Side-chain substitutions in a minibinder directed at a bacterial AbiEii/AbiGii nucleotidyl transferase

The site on this AbiEii/AbiGii toxin family nucleotidyl transferase posed a problem of mixed chemistry. Its strands placed acidic side chains among aromatic and aliphatic ones, flanked by polar loops and helical residues of both charges. A binder had to cover the nonpolar surface while finding partners for any polar groups it buried. All structures and changes in binding described here came from computation, not experiment.

Target sequence: MNDLFTLFTSRLDAAGIETVVTGSVAAMLYGEPRLTHDIDLVMLLDDSSIEALVRAFPDEEFYCAPTDVIRVEARRPQRGHFNIIHHETGFKADVYVAGQDPLHRWALAKRRRVPFGDAMITVAPPEYVIVRKLEYYREGRSAKHLQDIRGMLRSQGDRVDRAELESKVNQLGLQAEWAEVAAS

Starting binder sequence: NKKEKLRKKIARSIKYLTMYIEELKEYIEDGDESYDNKHKIKNYAFLIAYLLARIIKLMEELEKLQ

Modelled complex:
């Protein structure tokens, strides 16, 4: 796990790019341990930070989406994305560009610094991760998302801001899905 | 040694290719129609294609070291 974090997050931090770790790695940090081979990232990108990103991941060591592709993805209102792949290991970062997505921007605004071994990483808040998994559950009905949410709630306890979480649930019409988490 | 280094790179790429094929299979078998799962399927398919192209290029480099 440290190698995956070192490959991507340390370079992003050094480049000053606003980024949060989300997805399976964030769920692992807030909940139960899991094996994962990729890291999901939310980034805030503009023309200046795109240049810094490309410099941070040189072609000799990484495949990174071409600059023109990144600009197109960064200009999408929602669901902009691209990949960065480390040649020697095949480890990859799945990058989600914040764009106009209010949930991505919420994740960046509420980011947490979390210790991991001798390093500090910047992670999306557990409320964001839970809300995203509720959305995935509404869309696809896979029980895995409910299981992940329950694990996070058990592990984090009072460190989850329930008032903020429930406010977002109400804003997004996820009350039924949220009720199913408790019904287990 | 140049040949051995290239063979090791090819073997590592095949190892990761095998791993990502299994990940793709698992996401497909899950049947989750969420945007996240659909995105992961496409993302692993792209990565598989990338690794195959890399293996071909490395094999061509190995052939040139006659």

The 66-residue binder comprised two helices joined by a loop. Each variant was made from, and compared with, the current lead, initially the starting design. Substitutions always refer to binder residues.

(1) The first variant was p.Arg12Asp + p.His39Ile. Arg12, in helix 1, formed a salt bridge with target Glu88, while His39, in helix 2, lay against target His81 and Tyr96 and hydrogen-bonded to the latter. The ranking was essentially unchanged, and the starting design was kept. Asp12 only grazed Glu88 and Ile39 touched just His81, but new hydrogen bonds from binder Asp30 and Asp36 to target Ser142 and Tyr96 may have compensated.

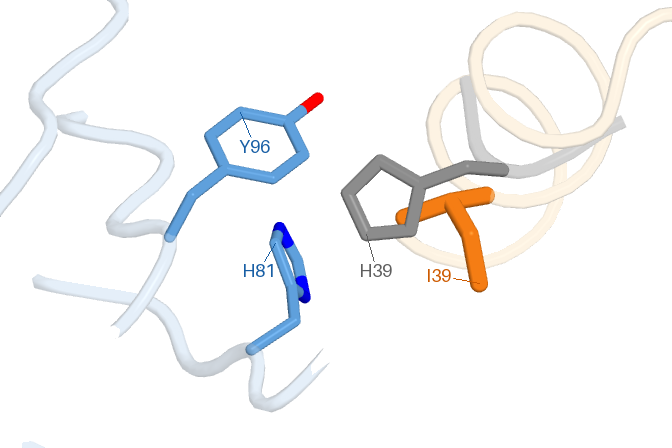
Substitution p.His39Ile is shown beside target His81 and Tyr96, with the old side chain gray, the new one orange and target residues blue, as in all close-ups. Here and below, any dashes link polar atoms that lie close in one sampled model; the text counts only contacts that most of the models share.

(2) Two helix 2 residues changed in p.Tyr35Ser + p.Lys40Ile. Tyr35 rested on target Arg79 and hydrogen-bonded through its backbone to Glu139; Lys40 formed salt bridges with target Asp38, Asp40 and Asp94. The variant ranked worse and was dropped. No reliable binding pose emerged. Leaving three carboxylates without their cation was a plausible cause, although the substitutions were not separated.

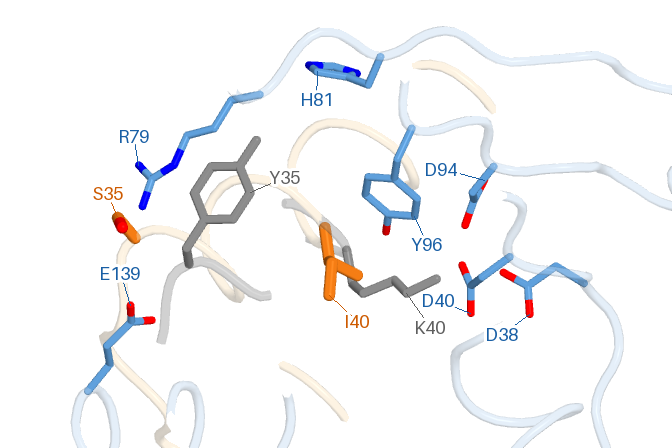
Substitutions p.Tyr35Ser + p.Lys40Ile are overlaid on the earlier pose, near target Asp38, Asp40, Arg79, Asp94 and Glu139.

(3) In p.Tyr16Asn + p.Tyr20Phe, both helix 1 tyrosines were replaced. Tyr16 covered target Thr89 and Gly90, and Tyr20 both contacted Gly90 and hydrogen-bonded to its backbone. The pair was predicted to be tolerated, without displacing the current lead. Both new residues touched Gly90. Asn16 gained a hydrogen bond to the target His87 backbone, perhaps offsetting the one lost with the Tyr20 hydroxyl.

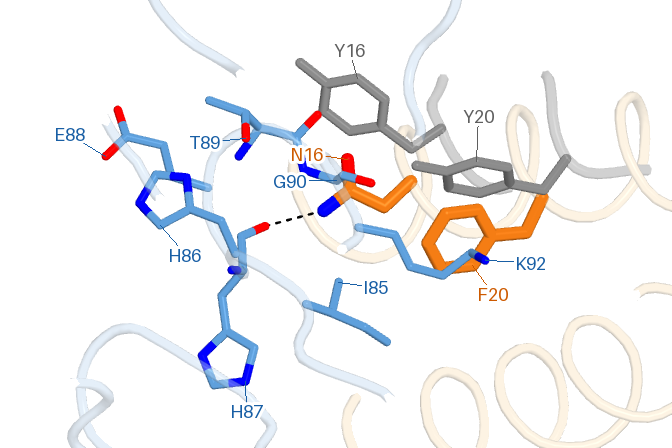
Substitutions p.Tyr16Asn + p.Tyr20Phe are shown with target Ile85 to Gly90 and Lys92.

(4) The variant p.Lys9Val + p.Arg54Lys altered Lys9, which had no persistent target contact, and Arg54, which leaned on target His87 from helix 2. The predicted effect was neutral, and neither substitution was retained. Val9 found no partner, while Lys54 hydrogen-bonded to the His87 backbone, suggesting that either long cationic side chain could serve there.

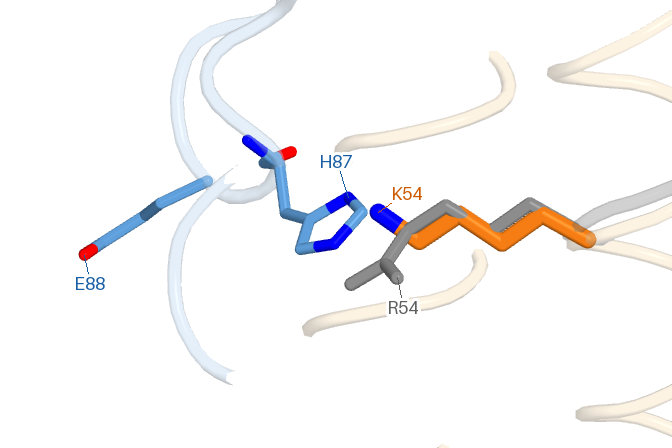
Substitution p.Arg54Lys is shown near target His87 and Glu88.

(5) Next came p.Asp32Gln + p.Asn37Gln. Asp32, in the binder's loop, touched target Ser142, paired with Lys144 and hydrogen-bonded to His145; Asn37 scarcely reached Lys144. The predicted effect was negative, so the current lead stood. The variant could not be placed on the target with confidence. Loss of a short carboxylate suited to this basic patch seemed the likelier explanation, though Gln37 may have contributed.

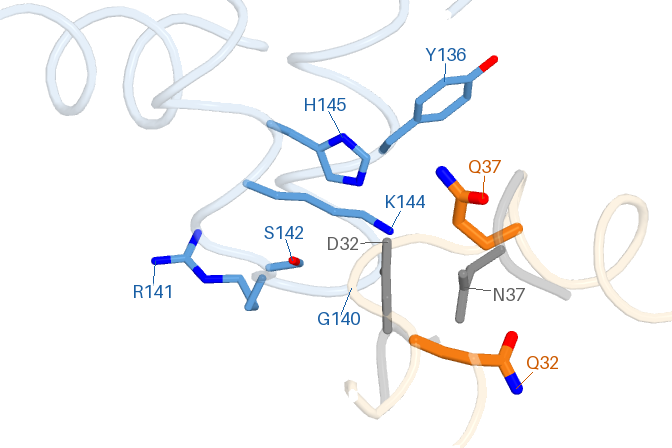
Substitutions p.Asp32Gln + p.Asn37Gln are overlaid on the earlier pose, near target Ser142, Lys144 and His145.

(6) The combination p.Ile14Thr + p.Tyr16Asn changed Ile14, a helix 1 residue without lasting target contact, and Tyr16, which lay over target Thr89 and Gly90. It ranked better and became the current lead. Thr14 stayed out of the interface, while Asn16 again touched Gly90 and bonded to the target His87 backbone. A small amide may have suited the exposed main chain of this loop better than a ring, but an indirect effect of Thr14 could not be excluded.

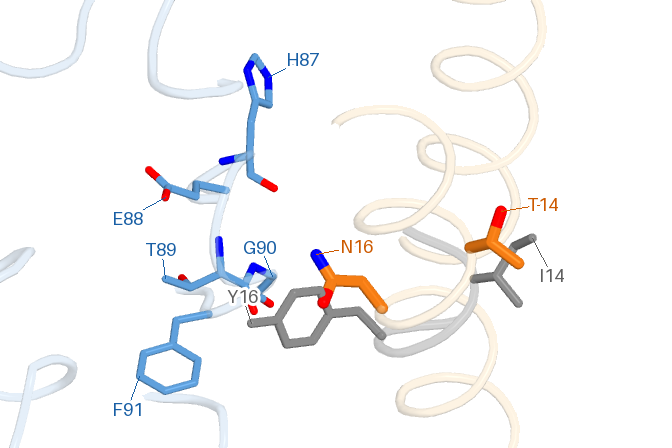
Substitutions p.Ile14Thr + p.Tyr16Asn are shown with target His87 to Phe91.

(7) Two aromatic residues were exchanged in p.Tyr20Phe + p.Phe46Leu. Tyr20 contacted target Gly90 and bonded to its backbone, whereas Phe46, in helix 2, only brushed target Tyr63. This variant ranked far worse and was discarded. It yielded no dependable pose. Removing a hydrogen bond from one helix and aromatic bulk from the other may have loosened both together.

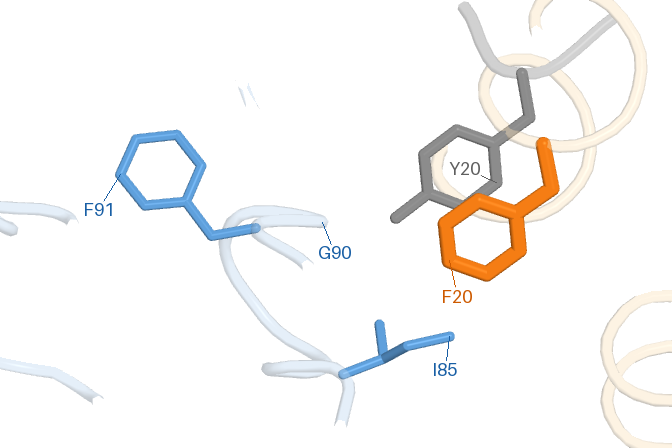
Substitution p.Tyr20Phe is shown near target Ile85, Gly90 and Phe91.

(8) In p.Asp36Glu + p.Lys40Ser, Asp36 had rested on target Tyr136, and Lys40 had bridged the three target aspartates while lying near the like-charged Lys92. The pair was predicted to be severely damaging and was not kept. No trustworthy pose was obtained. Since nonpolar isoleucine and polar serine had both accompanied a decline, position 40 probably needed its charge, although a longer acid at position 36 could have added repulsion.

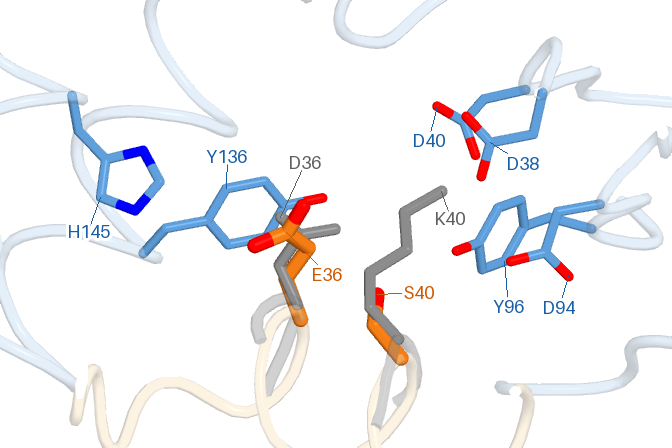
Substitutions p.Asp36Glu + p.Lys40Ser are shown with target Asp38, Asp40, Asp94 and Tyr136.

(9) The single substitution p.His39Ile removed the imidazole that contacted target His81 and Tyr96 and hydrogen-bonded to Tyr96. It was predicted to be advantageous and joined the current lead. Ile39 now lay against both rings, and binder Phe46 settled onto target Tyr63. Nonpolar packing was apparently worth more here than the hydrogen bond. In variant 1, with a different background and an accompanying substitution, Ile39 had reached only His81.

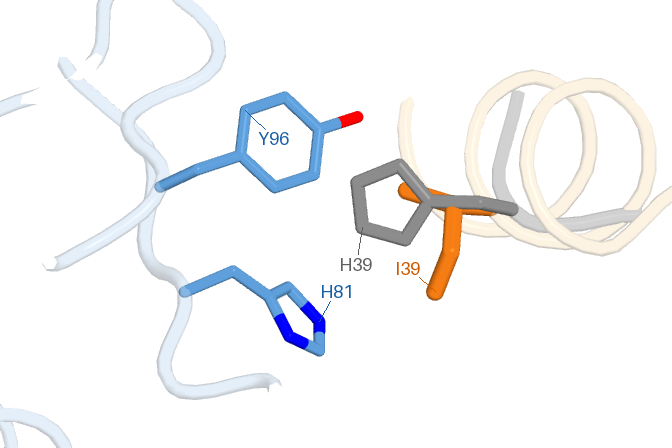
Substitution p.His39Ile is shown with target His81 and Tyr96.

(10) Tested alone, p.Tyr20Phe deleted a hydroxyl from a residue that by then hydrogen-bonded to the backbone of target Thr89, Gly90 and Phe91. The variant ranked worse, and Tyr20 stayed. Phe20 touched target Gly90 and His37 but made none of those bonds. The hydroxyl therefore appeared to be useful, and its loss in variant 3 may have been masked by the simultaneous arrival of Asn16.

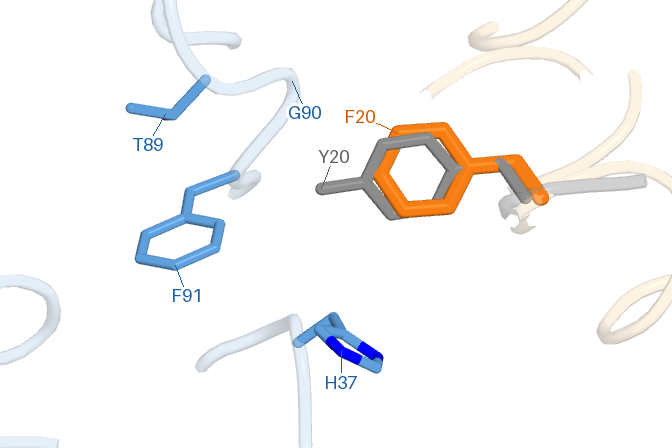
Substitution p.Tyr20Phe is shown with target His37, Thr89, Gly90 and Phe91.

(11) The variant p.Arg12Asp + p.Ser34Asn replaced Arg12, the partner of target Glu88, and Ser34, a loop residue touching target Tyr136. Its predicted effect was negative, and it was set aside. Asn34 added contact with target Glu139 and a hydrogen bond to His145, and binder Lys8 took over the Glu88 salt bridge. However, binder Asp12 sat close to Glu88 and binder Asp36 close to target Asp40, and these repulsions may have outweighed the gains.

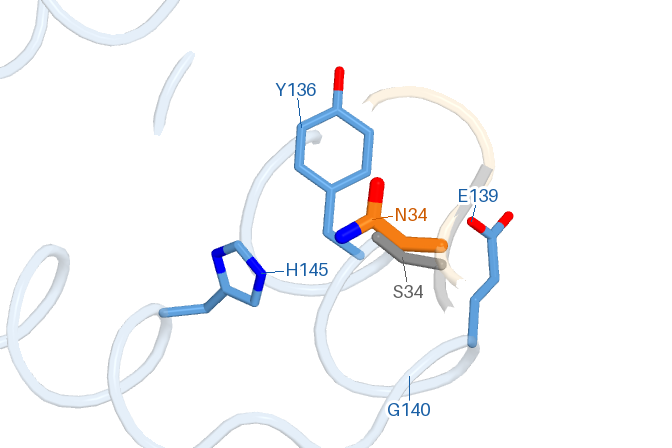
Substitution p.Ser34Asn is shown with target Tyr136, Glu139, Gly140 and His145.

(12) In p.Arg12Asp + p.Tyr35Ser, the arginine paired with target Glu88 was changed along with the tyrosine that lay on target Arg79 and bonded through its backbone to Glu139. The variant ranked better, and both substitutions were carried forward. Ser35 kept the backbone bond and added a side-chain hydrogen bond to Glu139. Asp12 touched Glu88 without the earlier close approach of charges, binder Lys8 again supplied the salt bridge, and Asn16 gained a bond to the target Gly90 backbone. The extra hydrogen bonds plausibly explained the gain, and the acceptance of Ser35 pointed to Ile40 as the liability in variant 2.

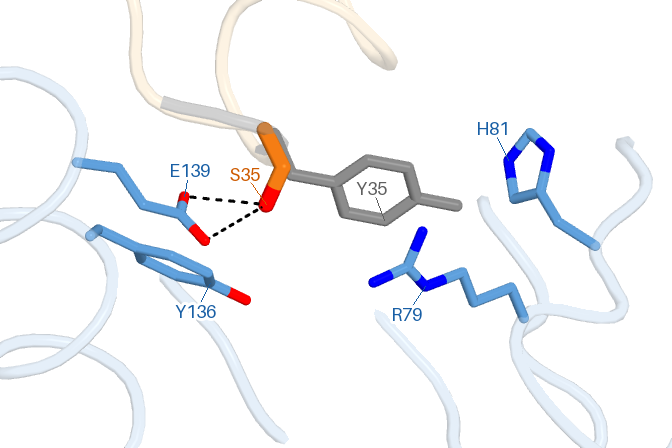
Substitution p.Tyr35Ser is shown with target Arg79, His81, Tyr136 and Glu139.

(13) The pair p.Ile21Gln + p.Ser34Asn involved Ile21, in helix 1 with no stable target contact, and Ser34, resting on target Tyr136. The predicted effect was positive, making this the current lead. Gln21 made no regular contact, Asn34 simply stayed on Tyr136, and binder Asp32 lost its packing against target Lys144. The contacts did not explain the improvement. Because Asp12 and Asn34 now coexisted, their poor showing in variant 11 presumably depended on context.

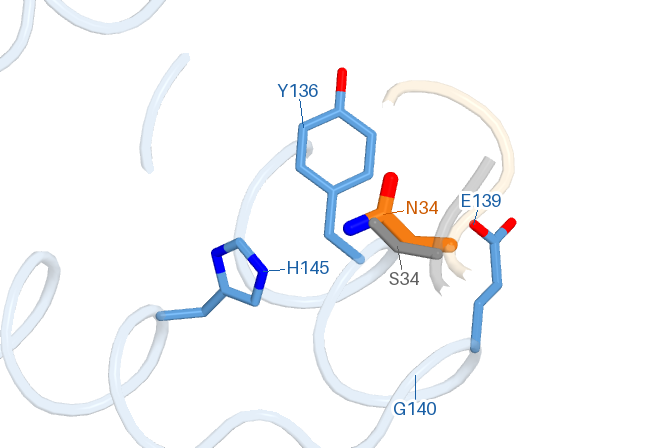
Substitution p.Ser34Asn is shown near target Tyr136, Glu139, Gly140 and His145.

(14) Aromatic rings were introduced by p.Asp32Tyr + p.Leu47Phe. Asp32 touched target Ser142 and hydrogen-bonded to His145, while Leu47, in helix 2, nestled among target Tyr63, Asn83, Ile85 and Lys92. The pair was predicted to be strongly damaging and was rejected. No credible pose remained. Phenylalanine may have overfilled the space around Leu47, and, as in variant 5, the loop had lost its carboxylate; either could have been responsible.

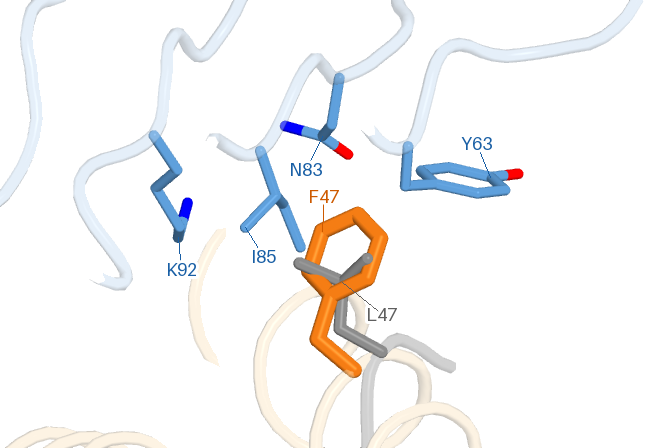
Substitution p.Leu47Phe is shown among target Tyr63, Asn83, Ile85 and Lys92.

(15) The variant p.Ala11Ser + p.Glu63Lys changed one residue in each helix, neither in sustained contact with the target. It ranked level with the current lead, which was retained. Both replacements stayed clear of the interface, consistent with their lack of effect, although binder Glu23 drew near the like-charged target Asp38.

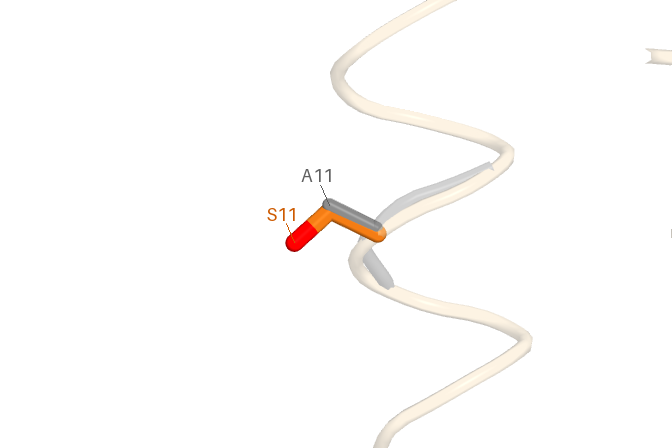
Substitution p.Ala11Ser is shown, with no target residue close enough to be drawn.

(16) In p.Tyr20Phe + p.Ser35Gln, Tyr20 had contacted target Ile85 and Gly90 and bonded to the Gly90 backbone, while Ser35 had held target Glu139 through both backbone and side chain. The predicted effect was strongly negative, and the variant was not adopted. Phe20 lay against target Ile85 and Lys92 instead, and Gln35 touched Arg79 and Glu139 but kept only the backbone bond. Binder Glu23 approached target Asp38, and a salt bridge between binder Lys9 and target Glu60 disappeared. Losing both hydroxyl-mediated bonds probably contributed to the large decline.

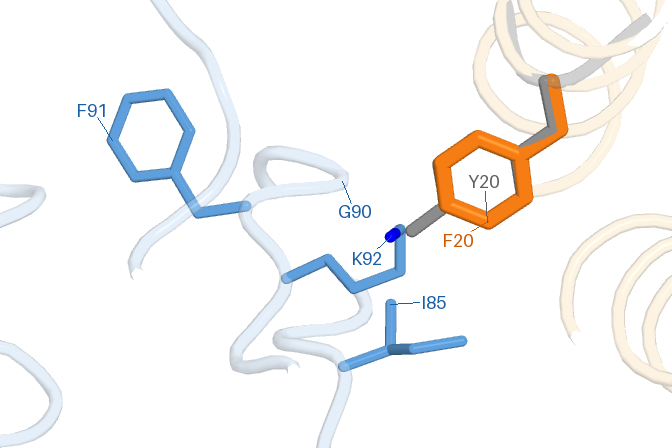
Substitution p.Tyr20Phe is shown with target Ile85, Gly90, Phe91 and Lys92.

The best design overall was variant 13, carrying p.Arg12Asp + p.Ile14Thr + p.Tyr16Asn + p.Ile21Gln + p.Ser34Asn + p.Tyr35Ser + p.His39Ile. It ranked far better than the starting design, and its interface was predicted with confidence.

Final binder sequence: NKKEKLRKKIADSTKNLTMYQEELKEYIEDGDENSDNKIKIKNYAFLIAYLLARIIKLMEELEKLQ

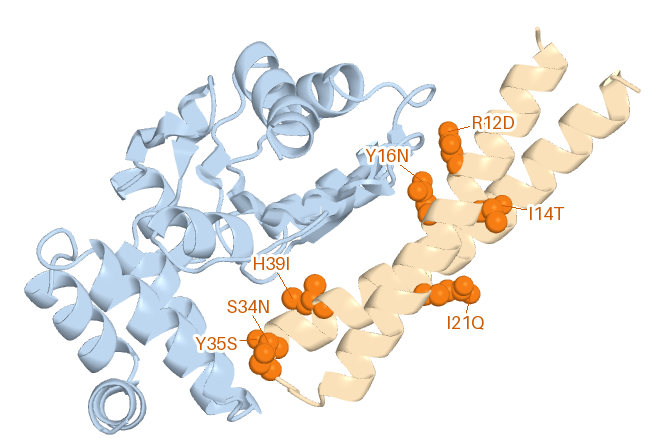
The whole final complex is shown with the target pale blue, the binder pale orange and side chains differing from the start as orange spheres.

Across the target's strands, the predictions favored a cation at binder position 40, facing target Asp40 and Asp94, flanked by nonpolar packing: Ile39 on target His81 and Tyr96, and Phe46 and Leu47 around target Tyr63 and Ile85. Binder Asn43, Tyr44 and Tyr50, never varied, hydrogen-bonded to target Asn83, Asp38 and His87, respectively.

At the edges, the predictions favored well-placed polar groups. Binder Asn16 and the Tyr20 hydroxyl engaged the target backbone from His87 to Gly90, and position 54 accepted arginine or lysine. Binder Ser35 suited target Glu139, Asp30 and Asp32 met target Lys144 and His145, and Lys8 and Lys9 paired with target Glu88 and Glu60.

The predictions argued against removing the Tyr20 hydroxyl and, on evidence from paired substitutions only, against neutralizing Lys40 or Asp32, shrinking Phe46, enlarging Leu47, lengthening Asp36, placing glutamine at position 35 or crowding acidic side chains against the target's carboxylates.